# Designing a minibinder against a phage head-tail joining protein

The target is a phage head-tail joining protein, or possibly one domain of it. Its binding site combines a helix, several β-strands and neighbouring loops.

Target sequence: MTFDDGILTIYEVNNTAKPGNKPQIGLVKKSQHYFGFETVGVNRYYTALQAKQQIEALVHIWQDRQIHPQDICVLEDGEQYKIVMVQHTDIDGLRVTKLSLERIVEEYDIR

Starting binder, 75 residues: DNYTVTIVDKDGTETTIEVSSDPDNPDNYVPFFLIDDGDIIIFTIPYEDIDGDTVYELKVTKDGKEYTLYIQRNQ

A model of the two together, with the target as the first chain:
């Protein structure tokens, strides 16, 4: 397991609109992590699930329990992904967090 | 090769739930997956056991390994 596919950035979603104004949702940087893409074997059921749930990427980082579903992940392609599932593991002292990423159709403003 | 799944609901109540690894299950189920050493293990949870506004903690035990998942049903 390697963590050399790049650096990802985790953002929390925040409402920055002034009182009385239309809601304005933006991203506030939370953390940065070296990551690797998760390699999975060929699986026809998983392929069907990806198409149905629009899961575009699976990544792993050194474990960070502050990352939650609904946080936004930006990969090195500059695209925004919603974190739909967070999996924490501690196997043989290897503490890893795995993130399931759904591509966002309507991107947030980053600030 | 057996696994158990426990869901913690919004009140903090832990319930062991019945799951299926068969993707042909009825439309009233929400699919989730566990990533284990390059493999994907798919399981499903009845829609009535989860709602879309709550982040749920799942505790999964498989082959003596423990996993913690945080999930939210798509709205």
């Amino acid at each position: 397991m390697t963590f050399d596919d790049g650096i990802l950035t985790i953002y929390e979603v925040n409402n920055t609109a002034k009182p009385g104004n239309k809601p304005q949702i933006g991203l506030v940087k939370k953390s940065q992590h070296y990551f690797g893409f998760e390699t999975v074997g060929v699986n026809r059921y998983y392929t069907a699930l990806q198409a149905k749930q629009q899961i575009e990427a699976l990544v792993h980082i050194w474990q960070d329990r502050q990352i939650h579903p609904q946080d936004i992940c930006v990969l090195e392609d500059g695209e925004q992904y919603k974190i739909v599932m967070v999996q924490h593991t501690d196997i043989d002292g290897l503490r890893v967090t795995k993130l399931s990423l759904e591509r966002i159709v309507e991107e947030y403003d980053i600030r | 090769d057996n696994y158990t799944v426990t869901i913690v609901d919004k009140d903090g109540t832990e319930t062991t739930i019945e799951v299926s690894s068969d993707p042909d299950n009825p439309d009233n189920y929400v699919p989730f997956f566990l990533i284990d050493d390059g493999d994907i293990i798919i399981f499903t949870i009845p829609y009535e056991d989860i709602d879309g506004d709550t982040v749920y903690e799942l505790k999964v035990t498989k082959d003596g390994k423990e996993y913690t998942l945080y999930i939210q049903r798509n709205q």

At the start, binder Phe33, Ile35, Ile40 and Ile42 cover a largely hydrophobic patch that includes target Tyr45, Tyr46, Leu49, Leu58 and Met85. The binder's sixth strand pairs with a target strand through backbone hydrogen bonds to Val86 and His88.

All structures here are computed, and each change in binding reflects a prediction model's assessment of the interface rather than a measurement. Every candidate is built from the running best and compared with it.

## 1. p.Asp39Asn and p.Asn74Leu

This candidate ranks higher and becomes the running best. Binder Asn74 only grazes target Lys82 and Glu102, whereas Leu74 rests against target Gln53. Binder position 39 loses its charge and comes just within reach of target Val40, while binder Tyr67 loses contact with target Ile91. Either substitution could explain the gain.

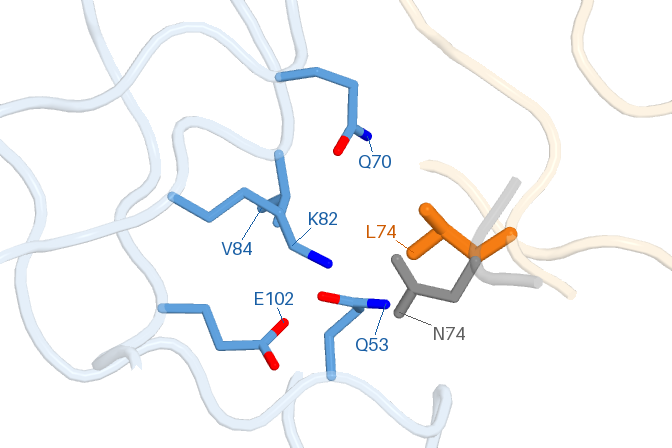
Substitution p.Asn74Leu near target Gln53, Lys82 and Glu102, with the old side chain gray, the new one orange and target residues blue. Dashes in these pictures mark polar contacts in a single prediction; the description keeps to bonds found in a majority of the models.

## 2. p.Tyr70Trp

Predicted affinity falls, so tyrosine stays. Binder Tyr70 lies against target Pro69 and His88 and shares a backbone hydrogen bond with target Val86. The variant cannot be placed reliably, perhaps because the larger indole fits poorly beside the paired strands.

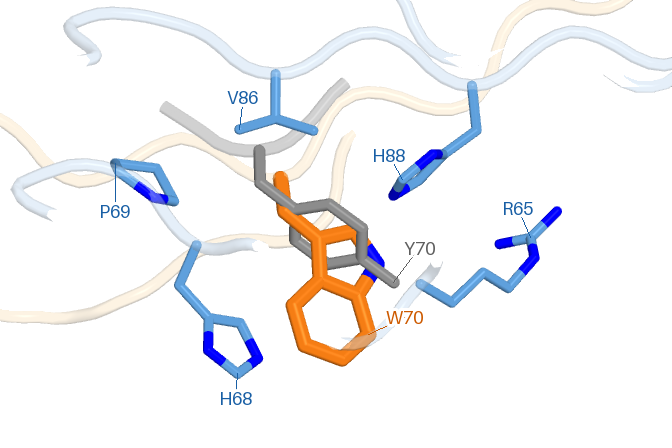
Substitution p.Tyr70Trp overlaid on the earlier pose, with target Pro69, Val86 and His88.

## 3. p.Ile71His

The histidine variant outperforms the running best in silico and replaces it. Both side chains contact target Met85 from the sixth strand. Elsewhere, binder Ile40 gains packing with target Leu49 and binder Thr68 with target His88, while binder Phe33 loses target Ile55. The benefit may therefore come from a small resettling of the interface.

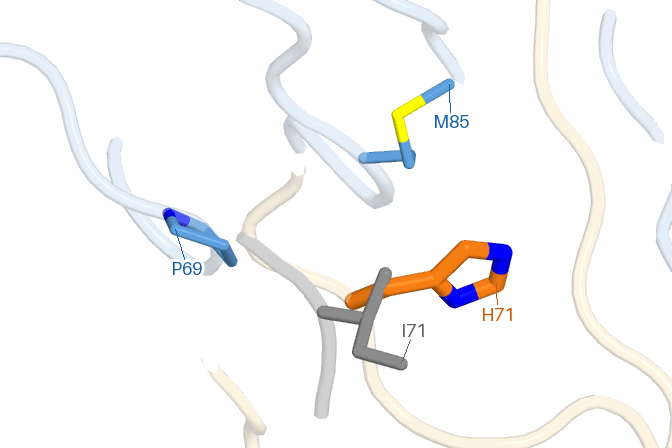
Substitution p.Ile71His beside target Pro69 and Met85.

## 4. p.Phe33His, p.Val60Ile, p.His71Trp and p.Leu74Asn

By the model, this candidate is far less likely to bind, and it is discarded. It alters binder Phe33, His71 and Leu74, which between them cover target Leu49, Gln53, Met85 and Ser100. Greater polarity at positions 33 and 74 may weaken that packing, but no dependable structure emerges to show it.

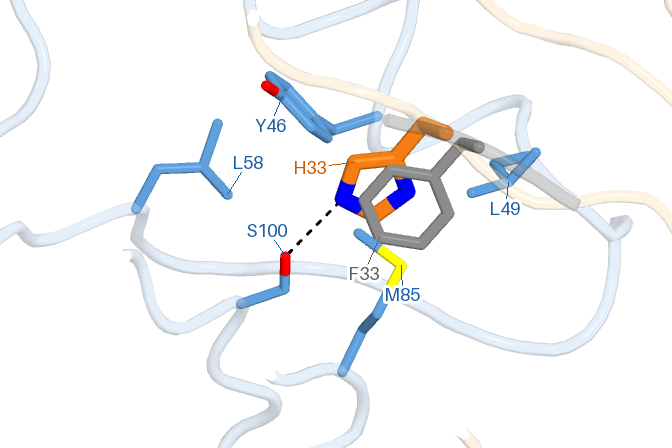
Substitution p.Phe33His among target Leu49, Leu58 and Met85.

## 5. p.Gly38Asp and p.Leu69Val

The pair ranks far lower, leaving the running best unchanged. Binder Gly38, in a loop, hydrogen-bonds to the backbone of target Gly41, and binder Leu69 contacts target Gln87. Aspartate restricts a loop more than glycine, and valine is shorter than leucine, but the new geometry is too uncertain to implicate either.

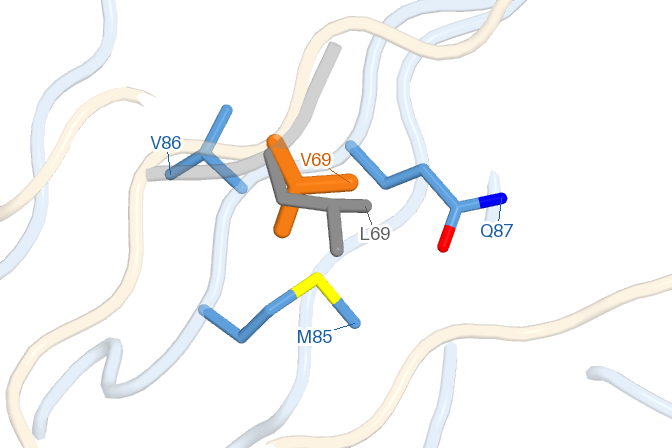
Substitution p.Leu69Val beside target Met85, Val86 and Gln87.

## 6. p.Pro23Ala, p.Asn39Ile and p.Ile40Glu

Predicted affinity falls sharply, and none of these is kept. Binder Pro23 normally meets target Tyr45, while binder Ile40 nestles among target Val40, Tyr45, Tyr46 and Leu49. Burying a carboxylate there is plausibly costly, although the variant's placement is unresolved and the other substitutions may contribute.

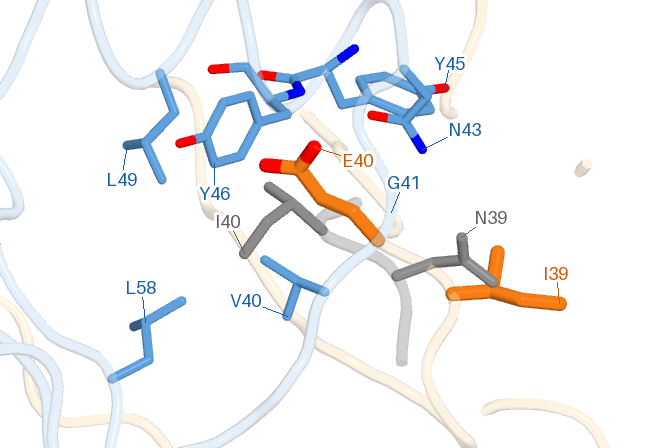
Substitutions p.Ile40Glu and p.Asn39Ile overlaid on the earlier pose, with target Val40, Tyr45 and Tyr46.

## 7. p.Asn39Asp, p.Ile42Pro, p.Val60Tyr and p.Gln72Glu

This combination is expected to be a much weaker binder and is dropped. Of the binder residues replaced, only Ile42 packs substantially, against target Tyr45, Ala48 and Leu49. With no trustworthy complex, altered packing cannot be separated from added negative charge or extra bulk in the fifth strand.

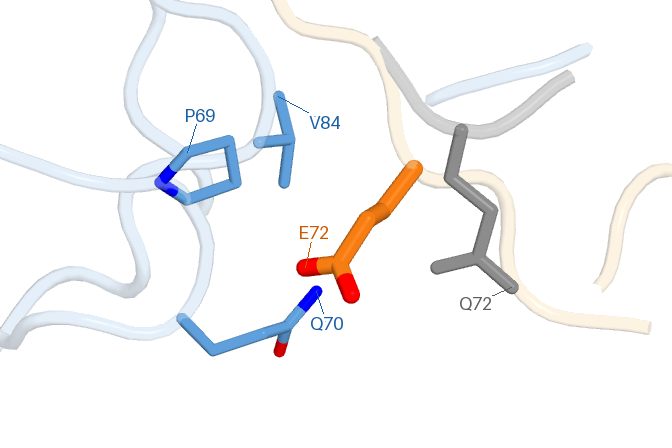
Substitution p.Gln72Glu overlaid on the earlier pose, with target Pro69, Gln70 and Val84.

## 8. p.Phe33Glu

Glutamate underperforms severely in silico, so phenylalanine remains. From the third strand, binder Phe33 contacts target Leu49, Met85 and Ser100. The model finds no convincing arrangement for the variant, suggesting that this largely nonpolar patch needs the ring, disfavors a charge, or both.

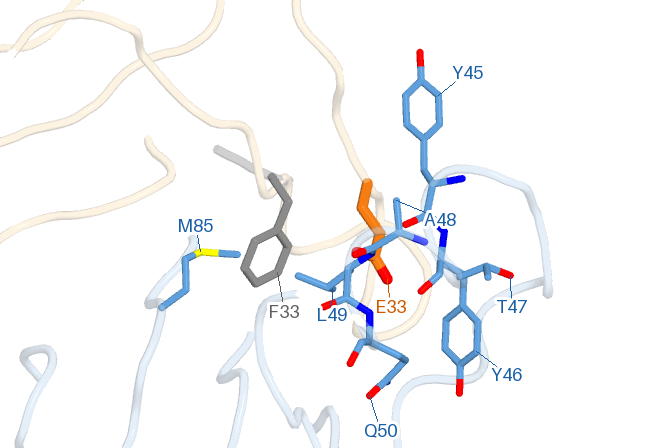
Substitution p.Phe33Glu overlaid on the earlier pose, with target Tyr45, Leu49 and Met85.

## 9. p.Lys10Asp, p.Ser21Leu, p.Ile42Pro and p.Asp49Phe

The candidate ranks far lower and is set aside. Leucine cannot reproduce the hydroxyl of binder Ser21, a residue hydrogen-bonded to target Tyr45, and proline may cover less of the target helix than binder Ile42. Binder Lys10 and Asp49 have no stable target contacts. The new binding mode is uncertain, and so is the cause.

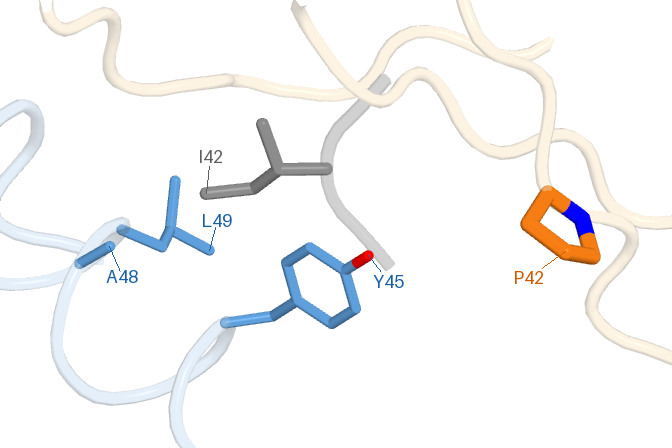
Substitution p.Ile42Pro overlaid on the earlier pose, with target Tyr45, Ala48 and Leu49.

## 10. p.Tyr29Glu, p.Ile40Leu and p.Ile42Pro

Predicted affinity rises, and all three substitutions carry forward. Binder Leu40 keeps target Val40, Tyr45 and Tyr46 but loses Leu49, and binder Pro42 retains only target Tyr45. Binder Phe33 now also reaches that tyrosine, while binder position 29 has no lasting contact before or after. These contacts do not readily explain the gain, but proline, present in candidates 7 and 9, is evidently tolerated in this context.

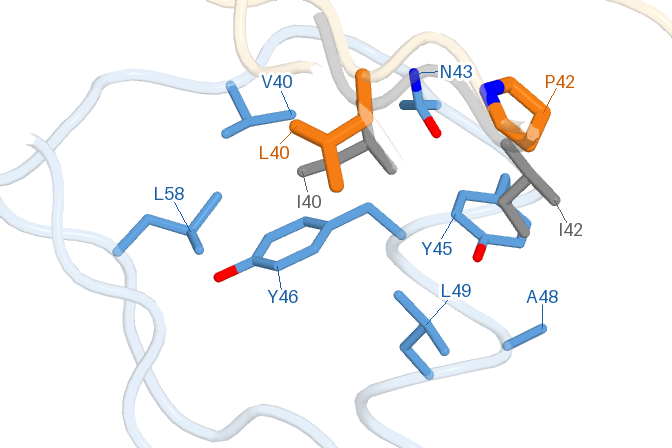
Substitutions p.Ile40Leu and p.Ile42Pro near target Val40, Tyr45, Tyr46 and Leu49.

## 11. p.Asp36Glu and p.Gln72Met

The model rates this pair much less likely to bind, and neither is retained. Binder Met72 packs against target Gln70, which the original glutamine only brushes, and binder position 36 remains without a steady partner. The contacts leave the drop unexplained.

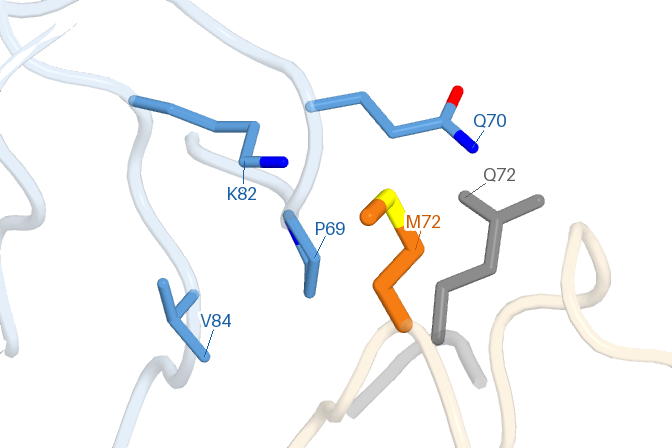
Substitution p.Gln72Met near target Gln70 and Val84.

## 12. p.Phe33Val and p.Leu69Arg

A much weaker binder is predicted, so the running best stands. Binder Phe33 spans target Tyr45, Leu49, Ile55 and Met85, and binder Leu69 meets target Met85 and Gln87. The variant has no reliable placement; valine may underfill the patch, and arginine may put charge against a nonpolar surface.

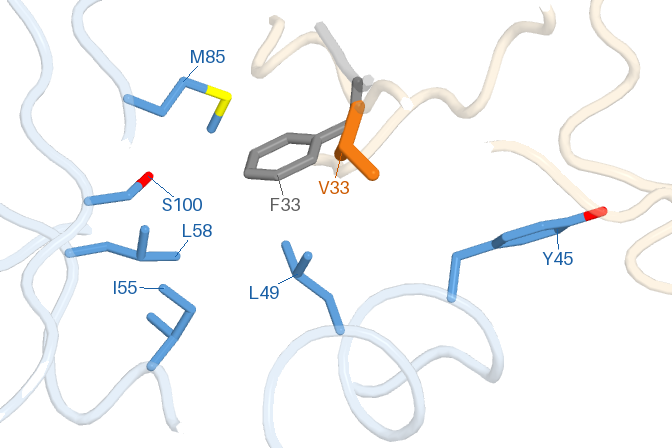
Substitution p.Phe33Val among target Tyr45, Leu49, Ile55 and Met85.

## 13. p.Tyr67Arg

Arginine ranks far lower and is not adopted. Binder Tyr67, on the sixth strand, lies against target Gln87 and Thr89. Its flat ring probably covers this surface better than a flexible, charged chain, although the variant's own contacts cannot be established.

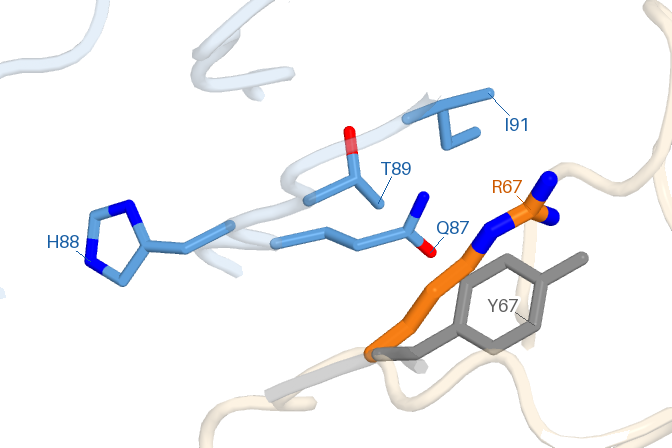
Substitution p.Tyr67Arg overlaid on the earlier pose, with target Gln87, Thr89 and Ile91.

## 14. p.Asn28Asp, p.Gly38Asp, p.Glu66Thr and p.Leu69Val

This set outperforms in silico and becomes the running best. Binder Asp28 gains contact with target Ala48, and binder Asp38 adds packing against target Thr39 while preserving the backbone bond to target Gly41. Binder positions 66 and 69 keep their partners. Elsewhere, the backbone of binder Phe32 hydrogen-bonds to target Tyr45, and binder Phe33 reaches target Leu58.

The substitutions at 38 and 69 are those of candidate 5, so their effect appears to depend on the surrounding sequence.

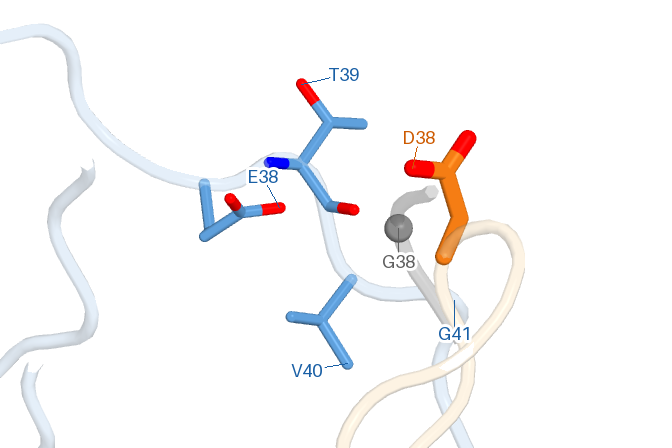
Substitution p.Gly38Asp beside target Thr39, Val40 and Gly41.

## 15. p.Asp28Asn, p.Leu34Gln, p.Asp38Asn and p.Leu40Lys

Predicted affinity drops steeply, and the set is rejected. Binder Leu40 sits against target Tyr45 and Tyr46, where lysine's charge may be hard to bury. The contacts of binder Asp28 and Asp38 could also suffer, but no clear complex is available to distinguish these effects.

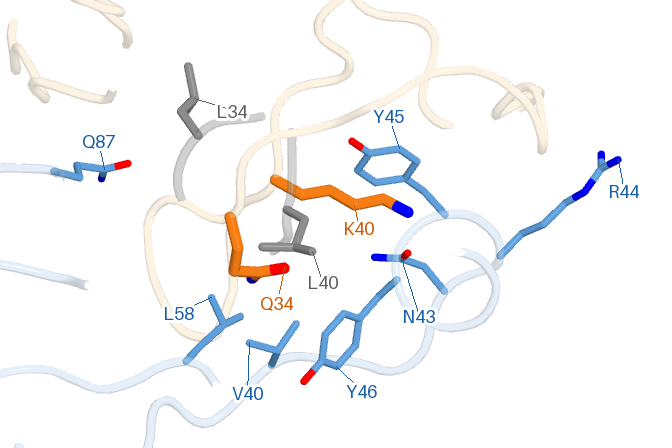
Substitutions p.Leu40Lys and p.Leu34Gln overlaid on the earlier pose, with target Tyr45, Tyr46 and Gln87.

## 16. p.Pro26Tyr, p.Phe33Ile, p.Leu40Lys and p.Thr68His

This candidate ranks far below the running best, which stays. It removes the broadly packed ring of binder Phe33, again charges position 40, and replaces binder Thr68 opposite target His88. Any of these could disturb the interface, and the model cannot settle on a binding mode.

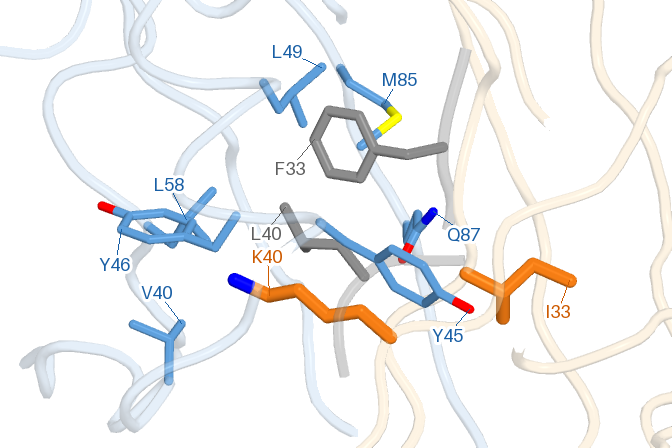
Substitutions p.Leu40Lys and p.Phe33Ile among target Tyr45, Tyr46, Leu49 and Met85.

## 17. p.Asn25Val, p.Thr44Ser and p.Gln72Met

The variant underperforms greatly in silico and is not kept. Binder Met72 preserves the backbone bond to target Val84 and adds packing there and on target Pro69, Gln70 and Lys82. The binder's tail gains contacts with target Gln53, while its positions 25 and 44 still lack steady partners.

However, binder Glu29 loses a salt bridge to target Lys52, and binder Val30 loses its hydrogen bond and packing with target Tyr45. These losses along the helix may outweigh the gains.

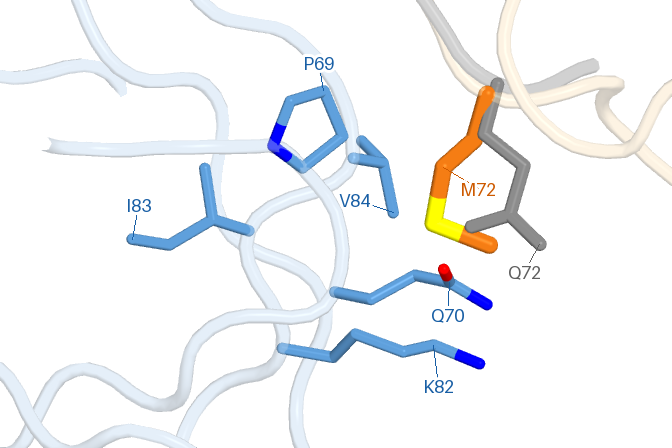
Substitution p.Gln72Met among target Pro69, Gln70, Lys82 and Val84.

## What this target wants from a binder

Candidate 14 is the overall best, ranking far above the start with a confidently predicted interface.

Final sequence: DNYTVTIVDKDGTETTIEVSSDPDNPDDEVPFFLIDDDNLIPFTIPYEDIDGDTVYELKVTKDGKTYTVYHQRLQ

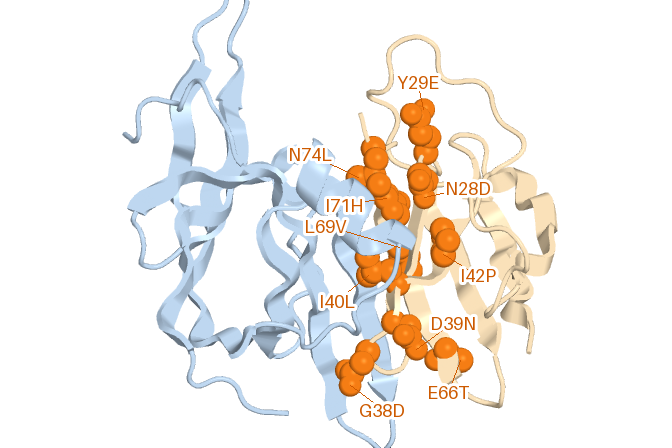
The final complex, with the target pale blue, the binder pale orange and side chains that differ from the start as orange spheres.

The predictions favor a hydrophobic centre, with binder Phe33 and Ile35 covering the patch around target Leu49, Leu58 and Met85. Nonpolar binder Leu40 and Pro42 meet target Tyr45, which also hydrogen-bonds to the binder backbone at 30 and 32. At the rim, acidic binder residues 28, 29 and 38 are accommodated, with Glu29 facing target Lys52.

They also favor strand pairing between binder positions 68, 70 and 72 and target His88, Val86 and Val84. Along this binder strand, single substitutions support tyrosine over arginine at 67, tyrosine over tryptophan at 70, and histidine over isoleucine at 71.

The predictions argue against replacing binder Phe33, putting charge at 40 or introducing methionine at 72, although the last two are tested only alongside other substitutions.